A tryptophan at the very end of the chain is the most distinctive residue of this site on a saccharopine dehydrogenase NADP-binding domain-containing protein from the Chryseobacterium group. It belongs to a set of largely hydrophobic strands bordered by helices and loops. The binder is a 65-residue minibinder with two helices and a short strand. Every structure and binding effect described here is a computer prediction, not a laboratory measurement.

Target sequence: MKIGLLGFGKAGKAVANVILQHKDFSLEWVLKKTDTLNRLSAKDILGISASDDALIYSQNSTDIETLLEDHPVDFVIDFSNEESIHLYGKFAARKKIKIISAISHYGENEIRVLKELATDTLVFW

Starting binder: MAIKFAKKSKVVAFIGGDDEELKVIIELLKAIMEALEAIGDYERAEIMKELREAVKEELEKLENQ

In silico complex, binder last:
């Protein structure tokens, strides 16, 4: 099972560390907001040994639809911010990518988006 | 695909899928929860645990049909 990860802060790094070492899951990519660490290897930044060579991408420098097409995943895990669902959600849902959101709070607009996406794919929040 | 709202004290979840999909999600949520516990993020770890329990309840419903 291939995983895309949004967010590479303290929690995102912890999740990436566990996924990179998990026998049943593989990390395909990381997407963070800014260009720092862009196109570097997640395992190298974390200082761990793993077979997956997931690259870190930046929302500022990456077209999301192209990322999902070129590096297909089964799941997206969202540890970024409440606004990101507007960026990736429709593209992920069209490709039947399952969404696991760890975002603590969404506004009514984001909740409406989540409900719409749930008609096309599995959404867990 | 069945879509349901699961709501707990801190989390609203959208739950659906077949039994094999739900089993994979349960395993993935466990991995996420353990990662959060390792860094001391117990609040979000508890939210992931509650979500995982909601998915298990949905799996039990499917298996009892």
């Amino acid at each position: 099972m291939k995983i895309g990860l949004l967010g590479f802060g303290k929690a995102g790094k912890a999740v990436a560390n566990v996924i990179l070492q998990h026998k049943d899951f593989s990390l395909e990519w990381v997407l963070k907001k800014t260009d720092t660490l862009n196109r570097l290897s997640a395992k190298d930044i974390l200082g761990i040994s793993a077979s997956d060579d997931a690259l870190i991408y930046s929302q500022n420098s990456t077209d999301i639809e192209t990322l999902l097409e070129d590096h297909p995943v089964d799941f997206v895990i969202d540890f970024s911010n409440e606004e990101s669902i507007h960026l990736y959600g429709k593209f992920a849902a069209r490709k039947k990518i399952k969404i696991i959101s760890a975002i603590s709070h969404y506004g009514e607009n984001e909740i409406r988006v989540l409900k719409e996406l749930a008609t096309d794919t599995l959404v867990f929040w | 695909m069945a879509i349901k709202f699961a709501k707990k004290s801190k989390v609203v979840a959208f739950i659906g899928g077949d039994d094999e999909e739900l089993k994979v999600i349960i395993e993935l949520l466990k991995a996420i929860m353990e990662a959060l516990e390792a860094i001391g993020d117990y609040e979000r770890a508890e939210i992931m645990k509650e979500l995982r329990e909601a998915v298990k309840e949905e799996l039990e419903k499917l298996e009892n049909q």

Each round makes a few swaps in the working design, the best binder so far, and is compared with it. Swaps always refer to the binder.

Q: Round 1 tries M1V, F14Y and R44L. Binder Met1 has no steady contact, loop residue Phe14 rests on target Ala118, and Arg44 in the second helix meets target Phe79. What happens?

A: Predicted binding is reduced, and the swaps are dropped. Tyr14 lies against target Leu122 instead, Leu44 keeps Phe79, and Val1 stays unengaged. Binder Leu29 loses target Ile100, which may matter, but no single swap can be blamed.

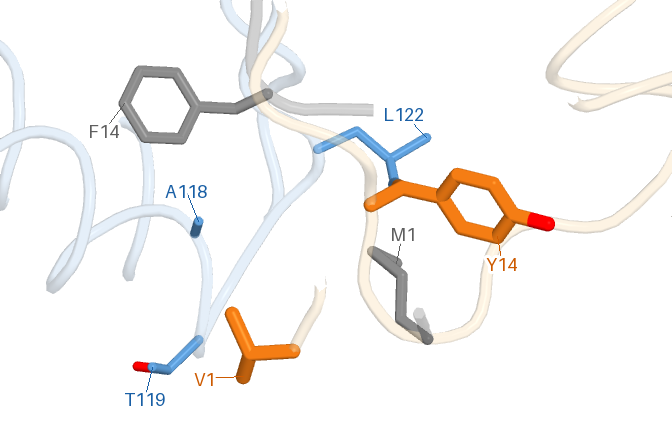
F14Y and M1V, with target Ala118, Thr119 and Leu122 and the old binder overlaid on the new pose; in the close-ups, old side chains are gray, new ones orange and target residues blue. In every panel, a dashed line is a polar contact in that particular model; the description keeps to bonds found in a majority of the models.

Q: Round 2 combines G16N, I32V and L51F. Binder Gly16 grazes target Leu122, Ile32 in the first helix touches target Val15, Ile77 and Phe79, and Leu51 in the second touches target Phe124. How does it fare?

A: Predicted binding is essentially unchanged, so the working design stays. Phe51 adds target Ile100 and Trp125, while the shorter Val32 loses Ile77 and Asn16 finds no steady partner. Gain and loss may cancel.

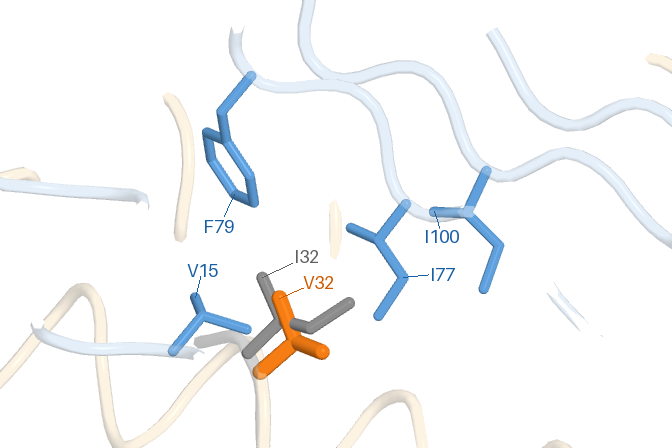
I32V, with target Val15, Ile77, Phe79 and Ile100.

Q: Round 3 brings A13G, R44N and L51M. Binder Ala13, in a loop, brushes target Val123, while Arg44 meets target Phe79 and Leu51 target Phe124. What is the result?

A: The prediction comes out about level, and nothing is kept. Met51 also reaches target Ile100 and Trp125, Asn44 retains Phe79, and Gly13 makes only light contact. First-helix contacts with target Val15 and Ala11 shift, perhaps offsetting the longer reach.

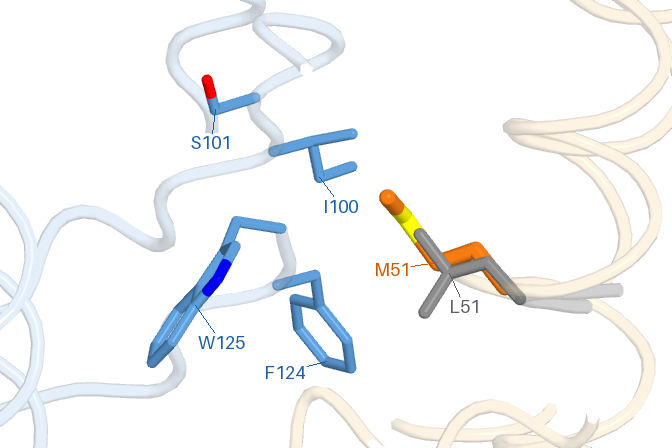
L51M, with target Ile100, Ser101, Phe124 and Trp125.

Q: Round 4 pairs I3T with L36N. Binder Ile3 skims target Ala118, and Leu36 in the first helix sits against target Phe79. What follows?

A: The modelled interface deteriorates sharply, and both are discarded. Thr3 has no steady contact, and Asn36 only grazes target Ala11, Val15 and Phe79. A polar amide in this oily patch is the likelier cause, since it sheds water without finding a hydrogen-bond partner.

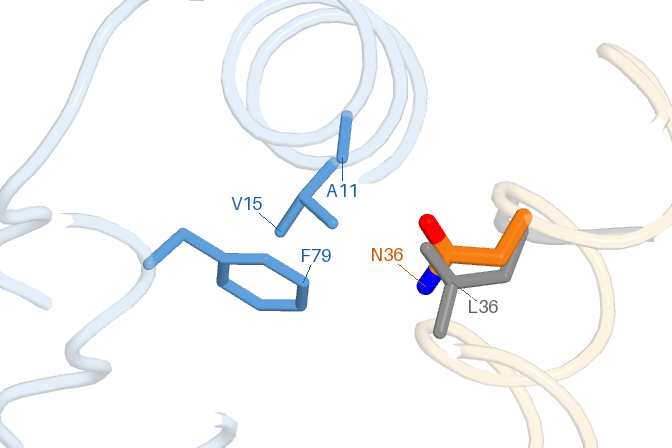
L36N, with target Ala11, Val15 and Phe79.

Q: Round 5 tests G17V and E27K. Binder Gly17, in a loop, lightly touches target Leu122, and Glu27 in the first helix leans on target Phe25. Does the prediction move?

A: Predicted binding holds steady, and neither is adopted. Val17 settles against Leu122, and Lys27 keeps Phe25 while forming a salt bridge with target Asp24. Exposed salt bridges often add little because water competes for the charges.

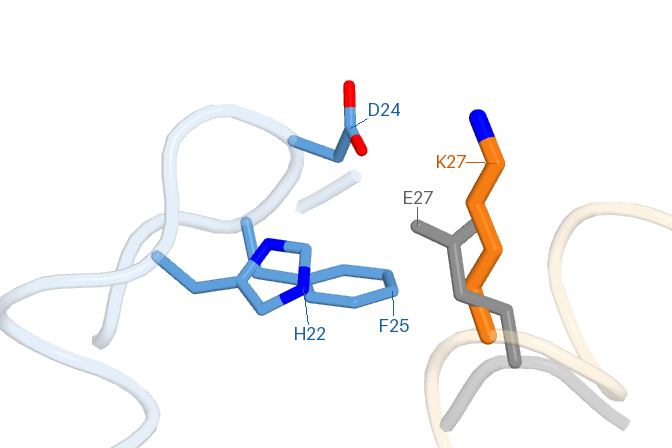
E27K, with target His22, Asp24 and Phe25.

Q: Round 6 makes I3V, I25Y and I32Y. Binder Ile3 brushes target Ala118. In the first helix, Ile25 contacts target Phe75 and Phe124, and Ile32 contacts target Val15, Ile77 and Phe79. How does this compare?

A: It comes out far behind in the prediction and is set aside. No reliable pose emerges, so the new contacts are unknown. The tyrosines may be too bulky or polar for the spaces the isoleucines fill.

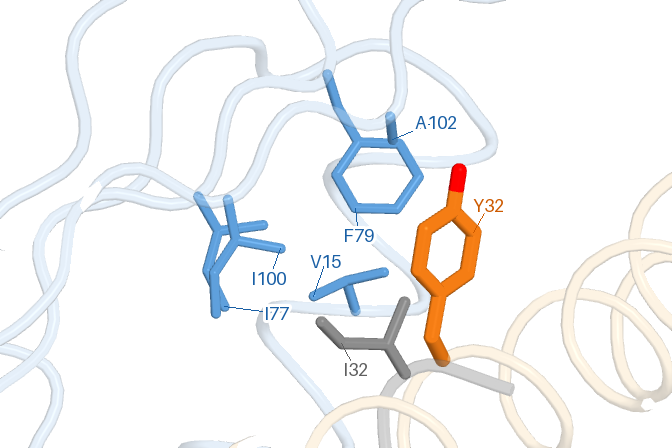
I32Y, with target Val15, Ile77, Phe79, Ile100 and Ala102.

Q: Round 7 joins A13G and L51F. Binder Ala13 grazes target Val123, and Leu51 rests on target Phe124. What comes of it?

A: Predicted binding is improved, and both swaps enter the working design. Phe51 spans target Ile100, Phe124 and Trp125, while Gly13 skims target Ala118, Thr121 and Leu122. The larger ring plausibly fills a hydrophobic corner, and glycine may ease the loop's fit. Each appeared earlier in a neutral combination, so neither earns sole credit.

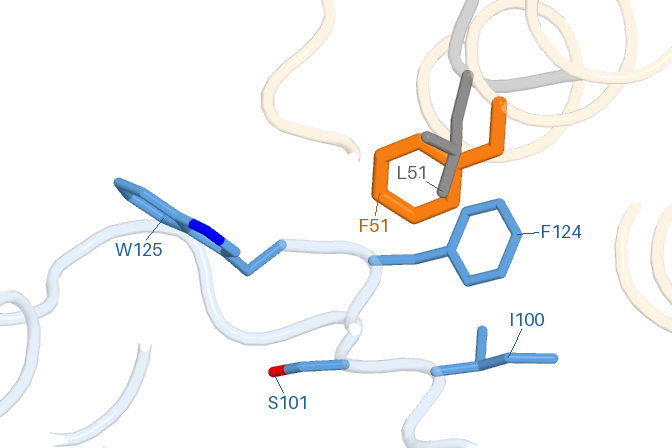
L51F, with target Ile100, Ser101, Phe124 and Trp125.

Q: Round 8 introduces G13Y and L36R. Binder Gly13 lies lightly along target Ala118, Thr121 and Leu122, and Leu36 meets target Phe79. What is the effect?

A: Predicted binding is greatly reduced, and both are rejected. Tyr13 leans on target Lys115, and Arg36 trades Phe79 for a hydrogen bond to the backbone of target Ala102. Binder Lys10 loses its backbone hydrogen bond to target Trp125. The bulky ring may displace the binder's strand, and, as in round 4, a polar residue at 36 gives up hydrophobic contact.

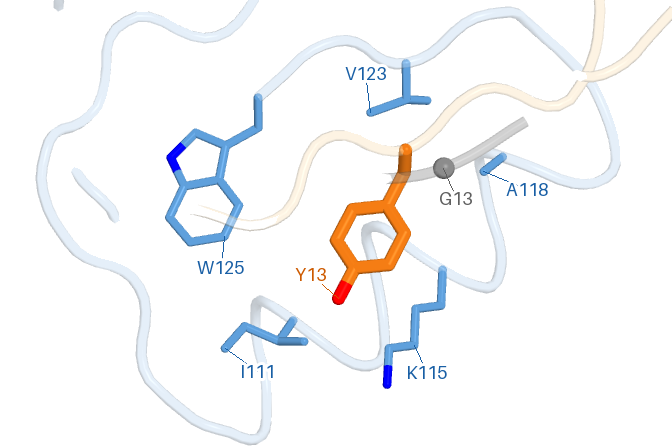
G13Y, with target Ile111, Lys115, Ala118, Val123 and Trp125 and the old binder overlaid on the new pose.

Q: Round 9 tries I25S and L36I. Binder Ile25 touches target Phe75, Lys98 and Phe124, and Leu36 touches target Phe79. Where does the design land?

A: It falls behind in the prediction and is not kept. Ile36 still meets Phe79, but Ser25 retains only Phe75. The small, polar serine probably leaves a gap between the target's aromatic rings.

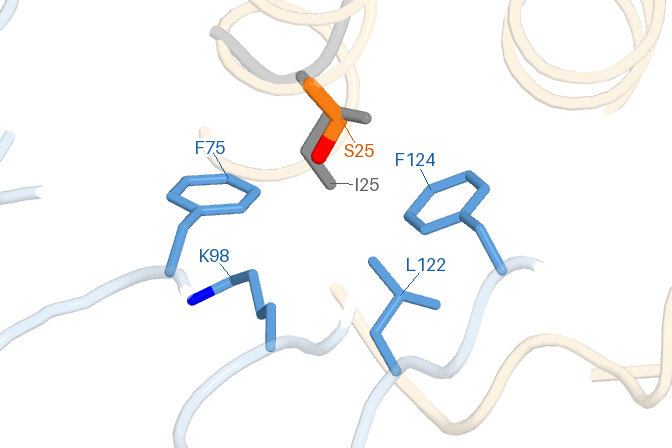
I25S, with target Phe75, Lys98, Leu122 and Phe124.

Q: Round 10 combines E21D, L28I and M48E. In the binder's first helix, Glu21 forms a salt bridge with target Lys98, and Leu28 nestles among target Ile3, Phe25, Phe75 and Ile100. Met48, in the second, covers target Ile100 and Ala102. What happens?

A: The modelled interface deteriorates badly, so the working design stands. The pose shifts, Asp21 touches Lys98 without the salt bridge, and Glu48 has no steady contact. Ile28 keeps the old partners and adds target Ile77. The lost bridge and a charge facing nonpolar surface are both plausible causes.

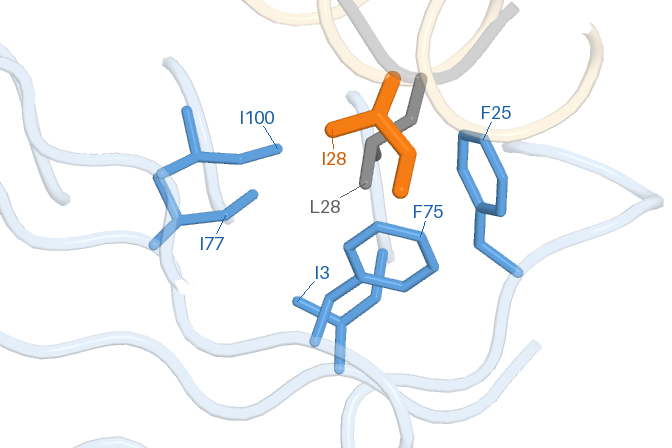
L28I, with target Ile3, Phe25, Phe75, Ile77 and Ile100.

Q: Round 11 pairs K10N with L29Y. Lys10, on the binder's strand, lies against target Trp125 and shares a backbone hydrogen bond with it. Leu29, in the first helix, touches target Ile100 and Phe124. How do they fare?

A: Predicted binding is reduced, and neither is retained. Asn10 loses the bond and only brushes Trp125. Tyr29 keeps its partners, but binder Ile32 and Met48 lose Ile100. Looser strand pairing and crowding by the ring could both contribute.

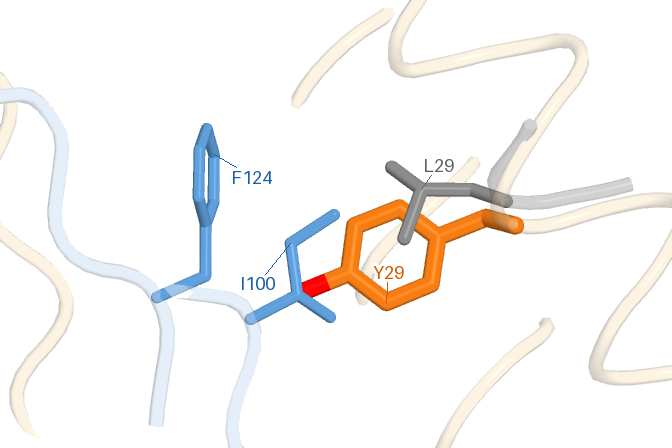
L29Y, with target Ile100 and Phe124.

Q: Round 12 tests G13A and L28V. Binder Gly13 skims target Ala118, Thr121 and Leu122, and Leu28 contacts target Ile3, Phe25, Phe75 and Ile100. What is the outcome?

A: The variant comes out behind in the prediction and is dropped. Ala13 makes only light contacts, and Val28 loses Ile3 and Ile100. Valine seems too short for this pocket, though undoing the glycine may also cost something.

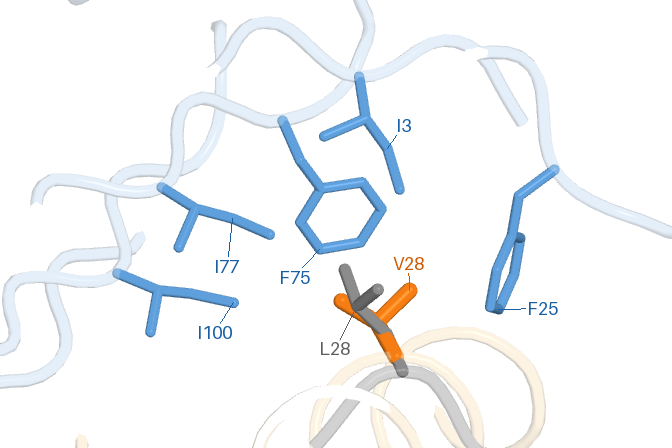
L28V, with target Ile3, Phe25, Phe75, Ile77 and Ile100.

Q: Round 13 makes K7R, K10H and G17V. Binder loop residues Lys7 and Gly17 have no steady contact, while Lys10 rests on target Trp125 and bonds to its backbone. What results?

A: The modelled interface improves, and all three swaps join the working design. Arg7 hydrogen-bonds to the backbone of target Ile103 and touches target Ser104. His10 keeps the backbone pairing and adds another hydrogen bond to Trp125, and Val17 meets target Lys98. These additions probably secure the edge of the interface, though their separate shares are unknown.

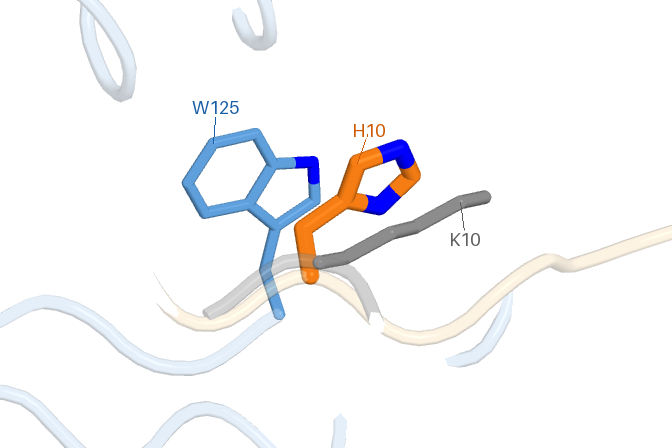
K10H, with target Trp125.

Q: Round 14 brings E27A and R44D. Binder Glu27 now only grazes target Phe25, and Arg44 touches target Phe79. How does the prediction respond?

A: Predicted binding is about unchanged, and the swaps are left out. Ala27 still brushes Phe25, and Asp44 still meets Phe79. Tolerating a charge reversal suggests that the charge at 44 matters little.

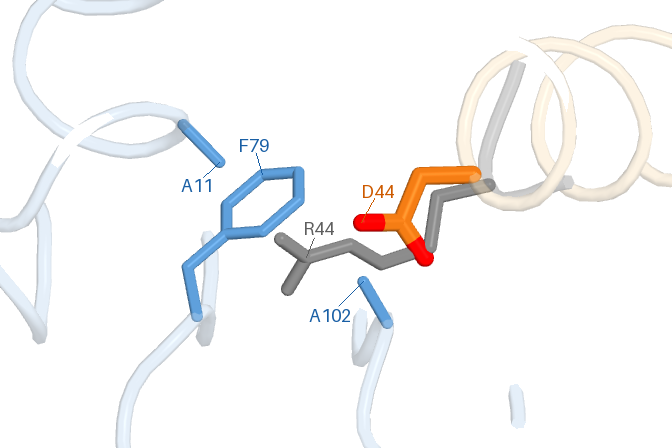
R44D, with target Ala11, Phe79 and Ala102.

Q: Round 15 tries H10Q and V17I. Binder His10 lies on target Trp125, with backbone and additional hydrogen bonding, and Val17 touches target Lys98. What follows?

A: The two designs are about even in the prediction, so the working design stays. Gln10 keeps the backbone bond and side-chain contact, and Ile17 turns to target Leu122. Histidine's extra hydrogen bond appears dispensable here.

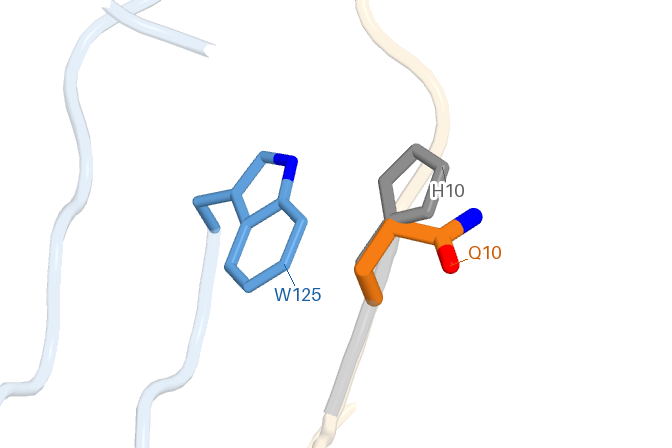
H10Q, with target Trp125.

Q: Round 16 pairs L29F with V55G. Binder Leu29 contacts target Ile100 and Phe124, and Val55 in the second helix also meets Phe124. What is the effect?

A: Predicted binding is sharply reduced, and both are discarded. Phe29 keeps the same partners, but Gly55 scarcely reaches Phe124. Binder Arg7 loses its hydrogen bond, and His10 its extra one. Glycine removes packing and tends to destabilize helices, while a ring at 29 may again crowd its neighbours.

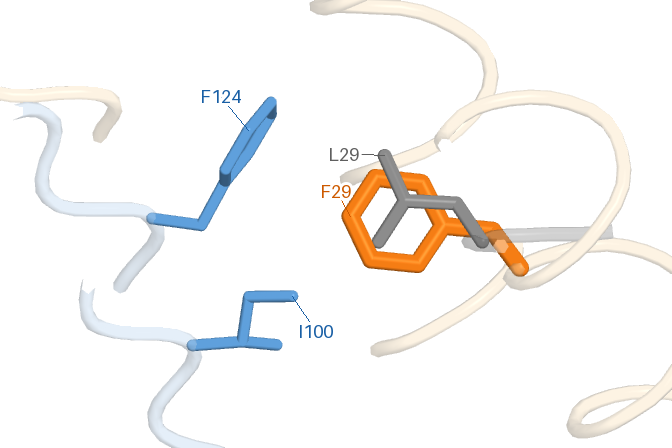
L29F, with target Ile100 and Phe124.

Q: Round 17 tests K8F and H10M. Binder Lys8, in a loop, brushes target Trp125, which His10 both touches and hydrogen-bonds to. How does it compare?

A: It comes out behind in the prediction and is not adopted. Phe8 only grazes Trp125, and Met10 keeps the backbone bond but not the extra one. Gln10 lost that bond too without evident cost, so the contacts do not explain the drop.

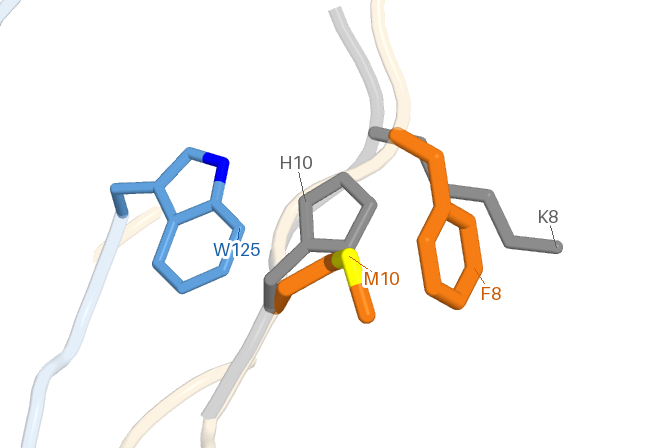
H10M and K8F, with target Trp125.

The best design overall comes from round 13 and carries K7R, K10H, A13G, G17V and L51F. Its predicted binding is greatly improved over the start, and its interface is modelled with confidence.

Final binder: MAIKFARKSHVVGFIGVDDEELKVIIELLKAIMEALEAIGDYERAEIMKEFREAVKEELEKLENQ

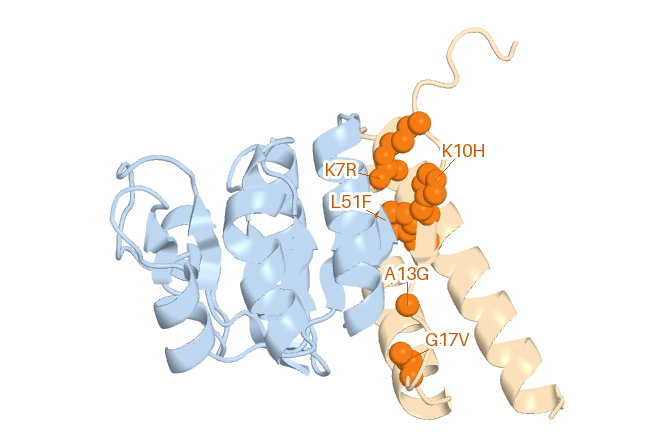
The final complex, with the target pale blue, the binder pale orange and side chains that differ from the start as orange spheres.

What the predictions favor against this target is a closely fitted hydrophobic face, mostly on the binder's first helix. Binder Ile25, Leu28, Leu29, Ile32 and Leu36 cover the surface around target Phe25, Phe75, Ile77, Phe79, Ile100 and Phe124, and medium-sized aliphatic side chains suit them. From the second helix, the favored design supplies Met48 by target Ala102, Val55 against Phe124, and an aromatic ring at 51 reaching Ile100, Phe124 and Trp125.

At the edge, the predictions favor backbone pairing of binder positions 10 and 12 with target Trp125 and Val123, with histidine or glutamine at 10 and a small residue at 13. Binder Arg7 near target Ile103 and Glu21 opposite target Lys98 add polar contacts, while binder positions 27 and 44 appear tolerant.

Because the swaps come in groups, the cautions are inferences. The predictions argue against polar or charged side chains at binder positions 36 and 48, shrinking 25, 28 or 55, and aromatic rings at 13, 25, 29 or 32.